Side-chain replacements in a minibinder against a DSBA-like thioredoxin domain

The starting design was a 68-residue minibinder modelled against a DSBA-like thioredoxin domain-containing protein from Betaproteobacteria.

Target sequence: MTSLLYIADPMCSWCYGFGPELEALRAGMGGIPVDVVVGGLRAYNTEAMGEEQRRTILEHWHHVAERSGLPFDDAALSRPGFVYDTEPACRAVVAVRSLSPAAALPAFLAMQRAFYAEGRDVTDPMLLADICSAVLRDAGLDVDAEAFHQLWQAESSKAAARADFMQTQRWGVRGFPTLVLARDDRLDLVCAGYMKADALRDVVQQLLAEDAPH

Starting binder sequence: MKLLEKGLYRMYALDADVDPEDEEYEYFIVNPASLPGFEVLEEDEEEEYAIVEDPFGNQYLLVPDEER

Folding the sequences together gives this model.
């Protein structure tokens, strides 16, 4: 079976910029499955964001906006005492994955729109529950926000997020997004970092052609 | 340069304690011809390895994938 491994973090700005490129690649590949592995970019951070850090991060967002053309709302980082901890959103992705693997990417993308485009706080468990339960209901599951929140609080969800972070480290992934073509027991790197869909397609086509009978 | 023209490589995070022959260390397969944005920092044909840098600035060890 052939699939894409998407190693990413919902609160990584280049992952947000990458979303349209990944969706275009998948559509061009006839609906190839995409498995999301959460990287934990800033997982378990407990320090509130300082003014200089906020300014530096917003400068990075400006570069992503220029390259991707996507909307950004600075309100995402303007909350007094905001703690930029990526674990809550990562955990929400794996919790969705445990109920519906196919819904993990839609939930990932929805959290990014809420954070980057709408300036909402995706470290807030109640916002995560609202987003993820809506995505799951769109996928045909009868899951309300309260039920999702209880799953998100469960040790199984926390452990699954930690397992993804550990797996990312075992692969040696040090930056996001990272995209991998998975075939049988072989993992071929497609890209490390942002790449346009046309270039992604060329890389994937070359990798698939290398396995063709000759 | 000649090393990297010879097909597929195992890519490991550059770490002083990584042993590519230890099955506990995981890797991705890479084809340097299809990896835009990577820079070759070092190449040693006698020891059959290369050091490369990804677009993030992270460094990796490449060794030939002898299974292919």
């Amino acid at each position: 079976m052939t699939s894409l491994l998407y190693i990413a973090d919902p609160m990584c700005s280049w992952c947000y910029g990458f979303g349209p490129e990944l969706e275009a690649l998948r559509a061009g590949m006839g609906g190839i499955p995409v498995d999301v592995v959460v990287g934990g970019l800033r997982a378990y951070n407990t320090e509130a964001m300082g003014e200089e850090q906020r300014r530096t991060i917003l400068e990075h967002w400006h570069h992503v906006a220029e390259r991707s053309g996507l909307p950004f709302d600075d309100a995402a980082l303007s909350r007094p005492g905001f703690v930029y901890d990526t674990e809550p959103a990562c955990r929400a992705v794996v919790a969705v994955r445990s109920l519906s693997p196919a819904a993990a990417l839609p939930a990932f993308l929805a959290m990014q729109r809420a954070f980057y485009a709408e300036g909402r706080d995706v470290t807030d468990p109640m916002l995560l529950a609202d987003i993820c339960s809506a995505v799951l209901r769109d996928a045909g599951l009868d899951v309300d926000a309260e039920a999702f929140h209880q799953l998100w609080q469960a040790e199984s969800s926390k452990a699954a997020a930690r397992a993804d972070f550990m797996q990312t480290q075992r692969w040696g992934v040090r930056g996001f997004p990272t995209l991998v073509l998975a075939r049988d027991d072989r993992l071929d790197l497609v890209c490390a970092g942002y790449m346009k869909a046309d270039a992604l397609r060329d890389v994937v086509q070359q990798l698939l052609a290398e396995d063709a009978p000759h | 340069m000649k090393l990297l023209e010879k097909g597929l490589y195992r890519m490991y995070a550059l770490d002083a304690d990584v042993d590519p022959e230890d099955e506990e260390y995981e890797y991705f397969i890479v084809n340097p011809a299809s990896l835009p944005g990577f820079e070759v920092l070092e190449e040693d044909e006698e020891e059959e390895y290369a050091i490369v840098e990804d677009p993030f600035g992270n460094q990796y060890l490449l060794v030939p994938d002898e299974e292919r």

The binder's second strand lay along a target strand, with I29 making backbone hydrogen bonds to target L187 and L189. Beside it, binder F28 rested in a hydrophobic patch, while E26 and F56 reached a helix and nearby loops. All structures and effects on binding were computed, not measured. Each step was compared with the reference, the best design up to that point.

Step one combined L8Y and F56M, and predicted affinity was higher. Loop residue L8 had only grazed target R186 and E210, whereas tyrosine packed against both and hydrogen-bonded to E210. In another loop, methionine kept the contacts of F56 with target G175, A192 and G193 but lost F176. The new hydrogen bond was a plausible source of the gain, though neither replacement was tested alone. This design became the reference.

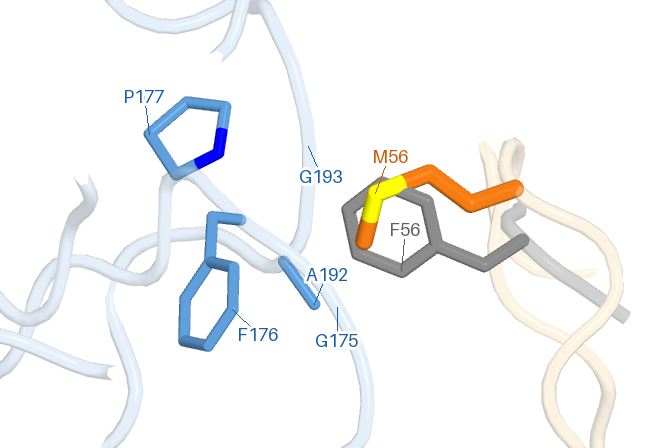
F56M beside target G175, F176, A192 and G193, with the old side chain gray, the new one orange and target residues blue. Throughout, dashed lines are the polar contacts of just the one model drawn; a bond that most other predictions lack is treated as absent in the text.

Step two, F38L with R68H, left predicted affinity about the same. The smaller leucine barely reached target L189 and A192, against which the loop phenylalanine had packed. At the binder's C-terminus, histidine touched target R186 as lightly as arginine had. The reference was kept.

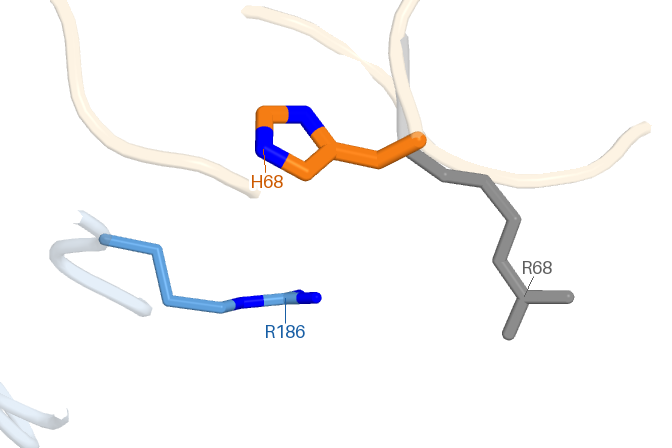
R68H near target R186.

Step three introduced A13P and F28Y, and the variant was expected to be a far weaker binder. No reliable pose emerged. F28 had nestled among target I7, W171, V173, V180, L187 and L189, where a tyrosine hydroxyl might be buried without a partner. Proline could also have distorted the loop in which A13 met target G172 and R174. Both replacements were discarded.

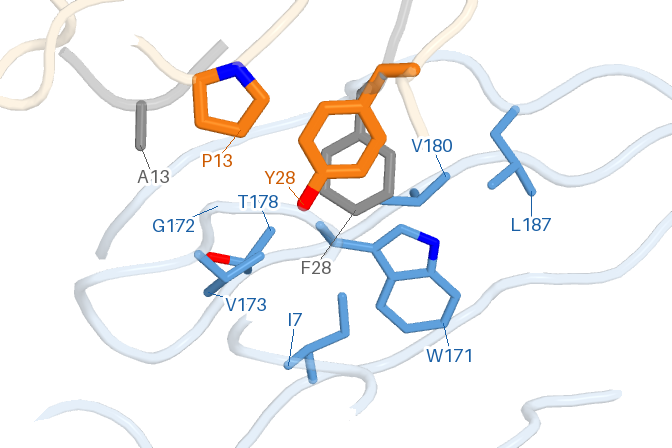
F28Y and A13P with target I7, W171, G172, V173, V180 and L187.

In step four, E26S and M56F were expected to reduce affinity greatly. Binder E26 had reached from its loop to form a salt bridge with target R170 and hydrogen bonds with Q167 and W171. Serine, short and uncharged, merely packed against R170 and W171. The restored F56 regained target F176, so the lost polar bonds seemed the likelier cause. The reference stood.

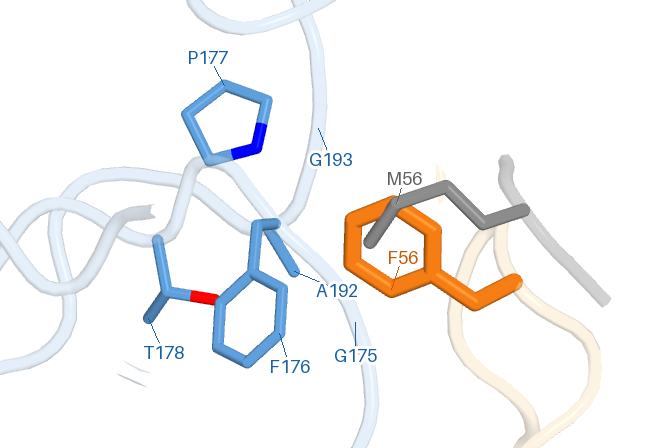
M56F among target G175, F176, A192 and G193.

Step five paired E24K with Y60H and was superior by the score. Loop position 24 had no steady target contact with either side chain. On the fifth strand, Y60 had brushed target G172 and R174, and histidine brushed only G172. Elsewhere, binder L35 gained target V203, while A13 lost its contacts and Y8 lost R186. These shifts did not clearly explain the improvement. Both replacements joined the reference, in which M56 now also touched target F176.

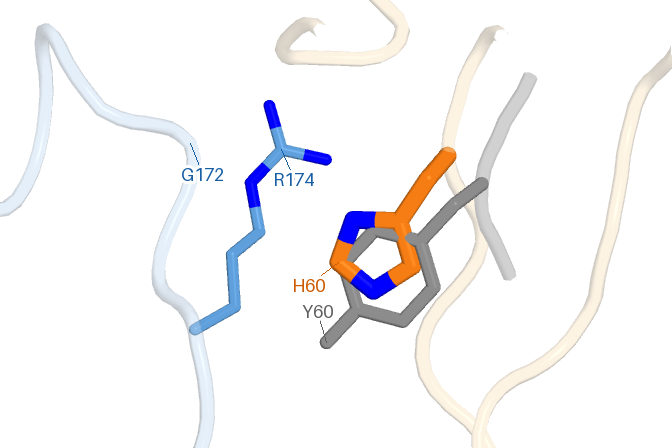
Y60H near target G172 and R174.

With A16P and M56F, step six produced no appreciable change in predicted affinity. Loop position 16 stayed clear of the target, and phenylalanine met the same target residues as methionine. Either hydrophobic side chain therefore appeared acceptable at 56, which pointed further toward E26S as the trouble in step four. Neither replacement was retained.

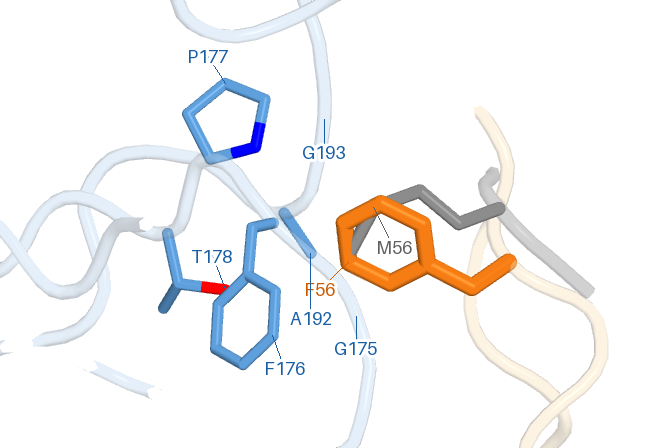
M56F against target G175, F176, A192 and G193.

Predicted affinity was lower in step seven, which combined E26A and M56F. Alanine could make none of the glutamate's polar bonds and scarcely touched target R170 and W171. A new salt bridge between binder D15 and target R174 evidently did not compensate. Because M56F had been tolerated in step six, the loss probably arose at position 26. The pair was rejected.

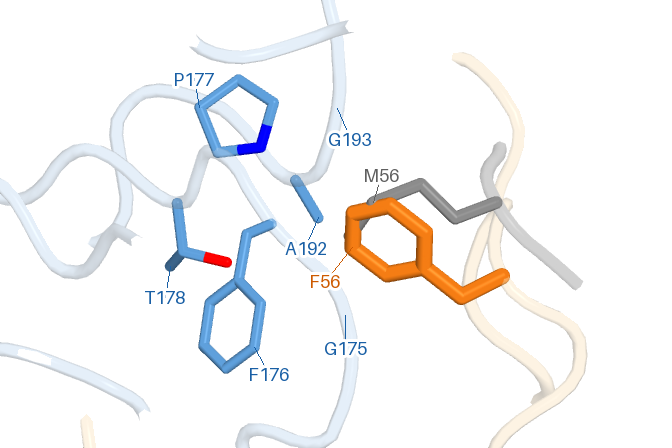
M56F alongside target G175, F176, A192 and G193.

Step eight, M11L with D54L, was inferior by the score. On the first strand, M11 had packed against target L189, which the shorter leucine hardly reached. On the fourth, leucine touched target A192 just as aspartate had. Binder F28 also lost target I7, and F38 lost L189, so looser hydrophobic packing may have been responsible. The reference was unchanged.

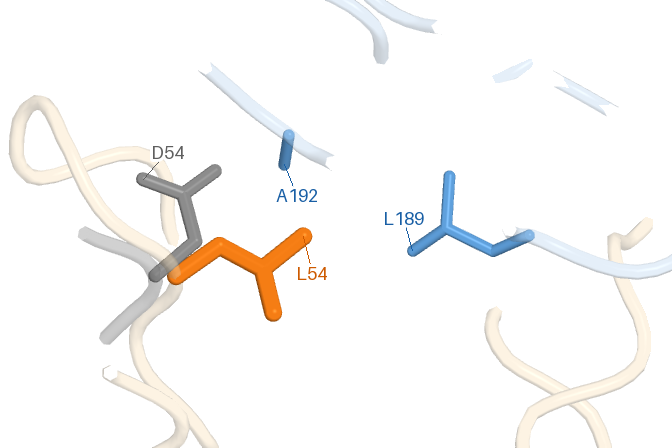
D54L beside target L189 and A192.

Step nine made F28D and L35M, and predicted affinity was far lower. The variant could not be placed on the target with confidence. Aspartate removed the ring that had filled the hydrophobic patch and brought a charge that would be costly to bury. Methionine was a milder change for loop residue L35, which had lain against target L189 and V203, so F28D was the stronger suspect. Both were dropped.

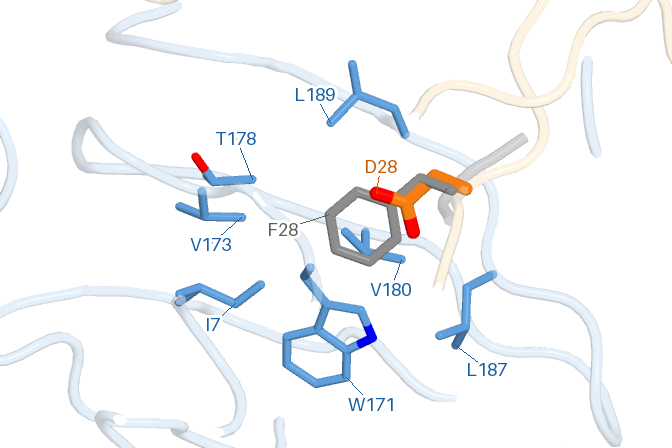
F28D laid onto the earlier design's pose, among target I7, W171, V173, V180, L187 and L189.

In step ten, S34T and R68I gave a design expected to bind about as well as the reference. Loop residue S34 had hydrogen-bonded to target Q206, whereas threonine simply packed against it. Isoleucine removed the positive charge near target R186 but also lost that contact, and these effects may have offset each other. Neither was adopted.

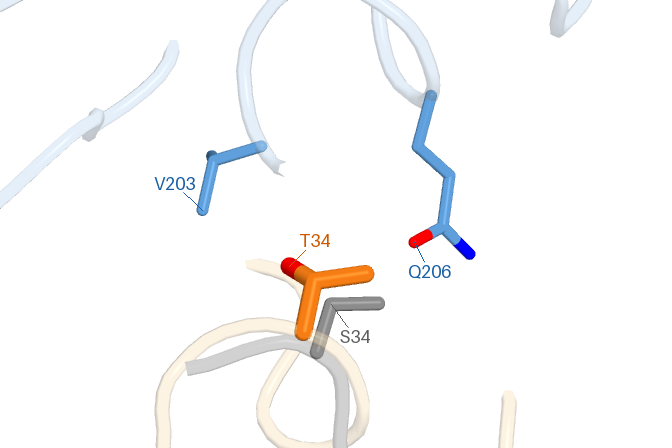
S34T near target V203 and Q206.

S34V and E66Q, in step eleven, were level with the reference by the score. Valine, lacking a hydroxyl, likewise exchanged the hydrogen bond to target Q206 for packing, suggesting that this bond mattered little. Loop position 66 had no lasting target contact before or after. The reference remained in place.

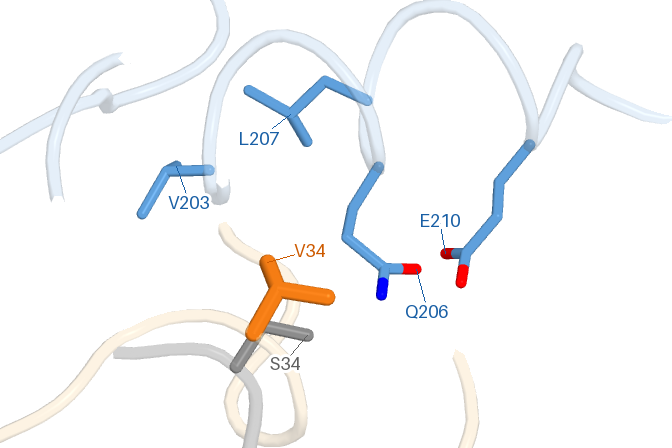
S34V beside target V203, Q206, L207 and E210.

Step twelve brought V30A and N58H, which were expected to reduce affinity sharply. V30, on the pairing strand, had packed against target L189, and alanine lost that contact. Histidine on the fifth strand still met target R174, as asparagine had. The binder shifted, breaking the salt bridge from E26 to target R170 and parting F28 from target I7. Valine may have helped seat the strand, although its effect was not isolated. The variant was set aside.

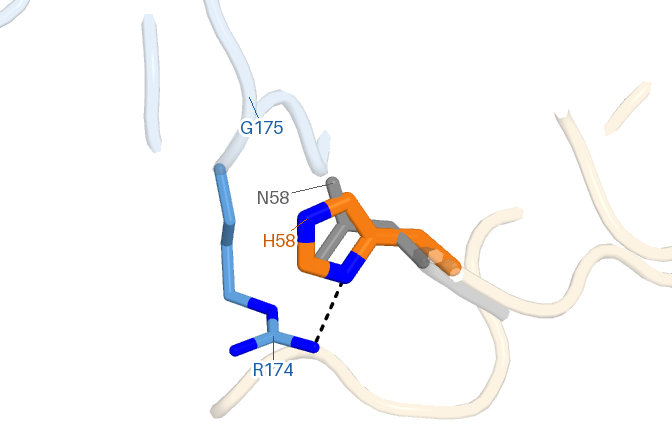
N58H next to target R174 and G175.

Step thirteen, D54F with R68Q, yielded what was expected to be a weaker binder. Phenylalanine kept the aspartate's contact with target A192 and added L189, but binder F38 lost L189 and M56 lost A192. Glutamine barely met target R186. Since other replacements at 68 had been tolerated, the bulky ring had probably crowded its neighbours. Neither replacement was kept.

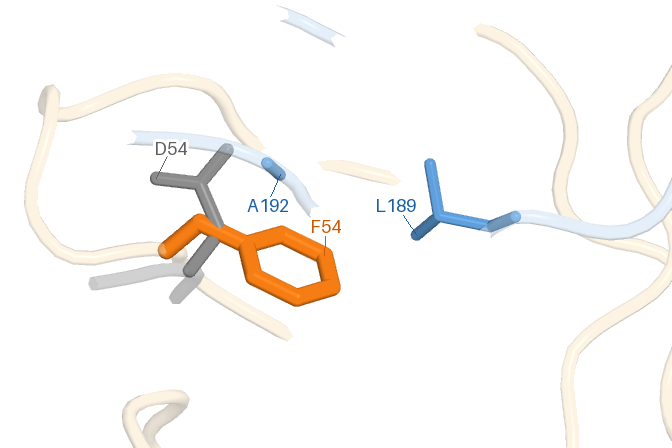
D54F against target L189 and A192.

Step fourteen combined E26H and R68T, and predicted affinity was lower. Histidine packed against target R170 without the glutamate's salt bridge or hydrogen bonds, while threonine left target R186 for P213. The missing polar bonds again offered a likely explanation, and the reference was retained.

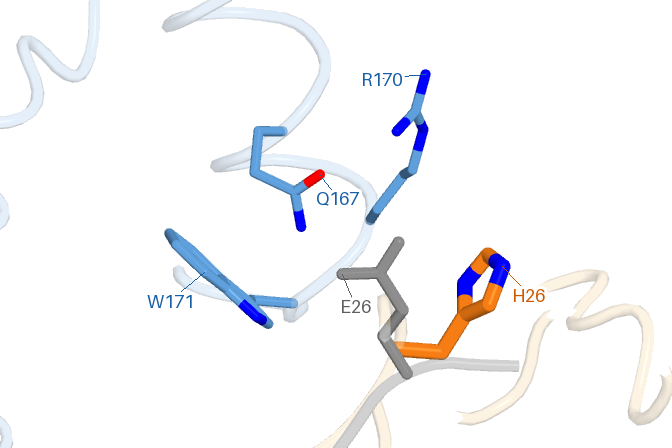
E26H facing target Q167, R170 and W171.

In step fifteen, E26H with F28I was comparable to the reference by the score. Histidine held target W171 only through a backbone hydrogen bond. Isoleucine kept target W171, V180, L187 and L189 but lost I7 and V173. The pose shifted: binder M11 and V30 left target L189, N31 hydrogen-bonded to its backbone, and D15 formed a salt bridge with target R174. This rearrangement may have compensated for losing the glutamate. The pair was not carried forward.

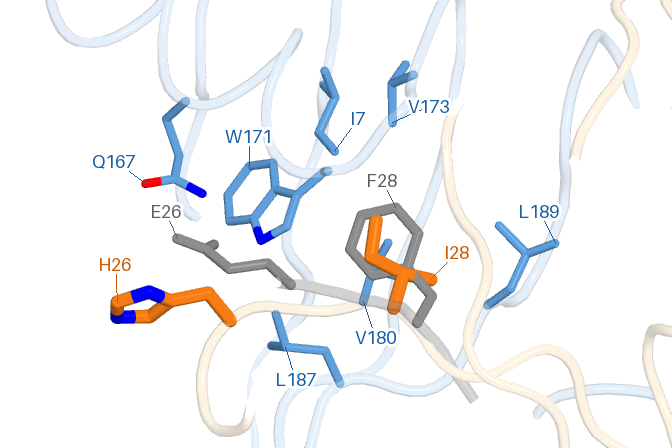
F28I and E26H with target I7, Q167, W171, V173, V180, L187 and L189.

The best design overall came from step five and carried L8Y, E24K, F56M and Y60H. It was far superior to the start by the score, and its interface was predicted with confidence.

Final binder sequence: MKLLEKGYYRMYALDADVDPEDEKYEYFIVNPASLPGFEVLEEDEEEEYAIVEDPMGNQHLLVPDEER

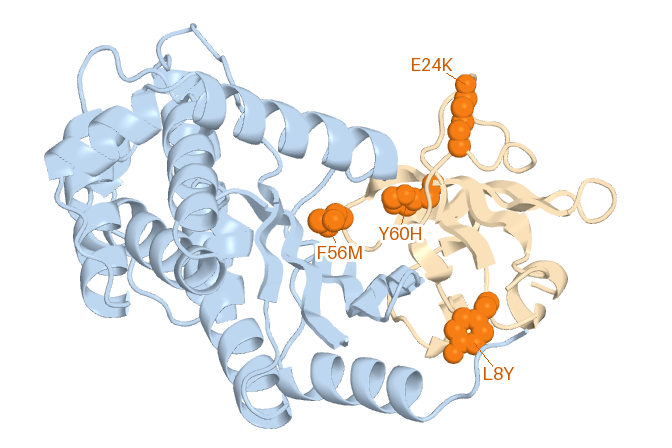
The final complex, with the target pale blue, the binder pale orange and side chains that differ from the start as orange spheres.

For this target, the predictions favored backbone pairing of binder I29 with target L187 and L189, flanked by a nonpolar side chain at 28 and valine at 30. Phenylalanine filled the patch around target W171 and V180 most fully, and isoleucine was tolerated in a shifted pose. Glutamate at 26 best matched target Q167, R170 and W171. Binder M11, L35 and F38 covered target L189, Y8 supplied a hydrogen bond to target E210, and methionine or phenylalanine at 56 suited the loops around target F176 and A192. Positions 34 and 68 appeared permissive. With the caution that replacements always came in pairs, the predictions argued against polar or charged groups at 28, small side chains at 26 or 30, and bulky hydrophobic ones at 54.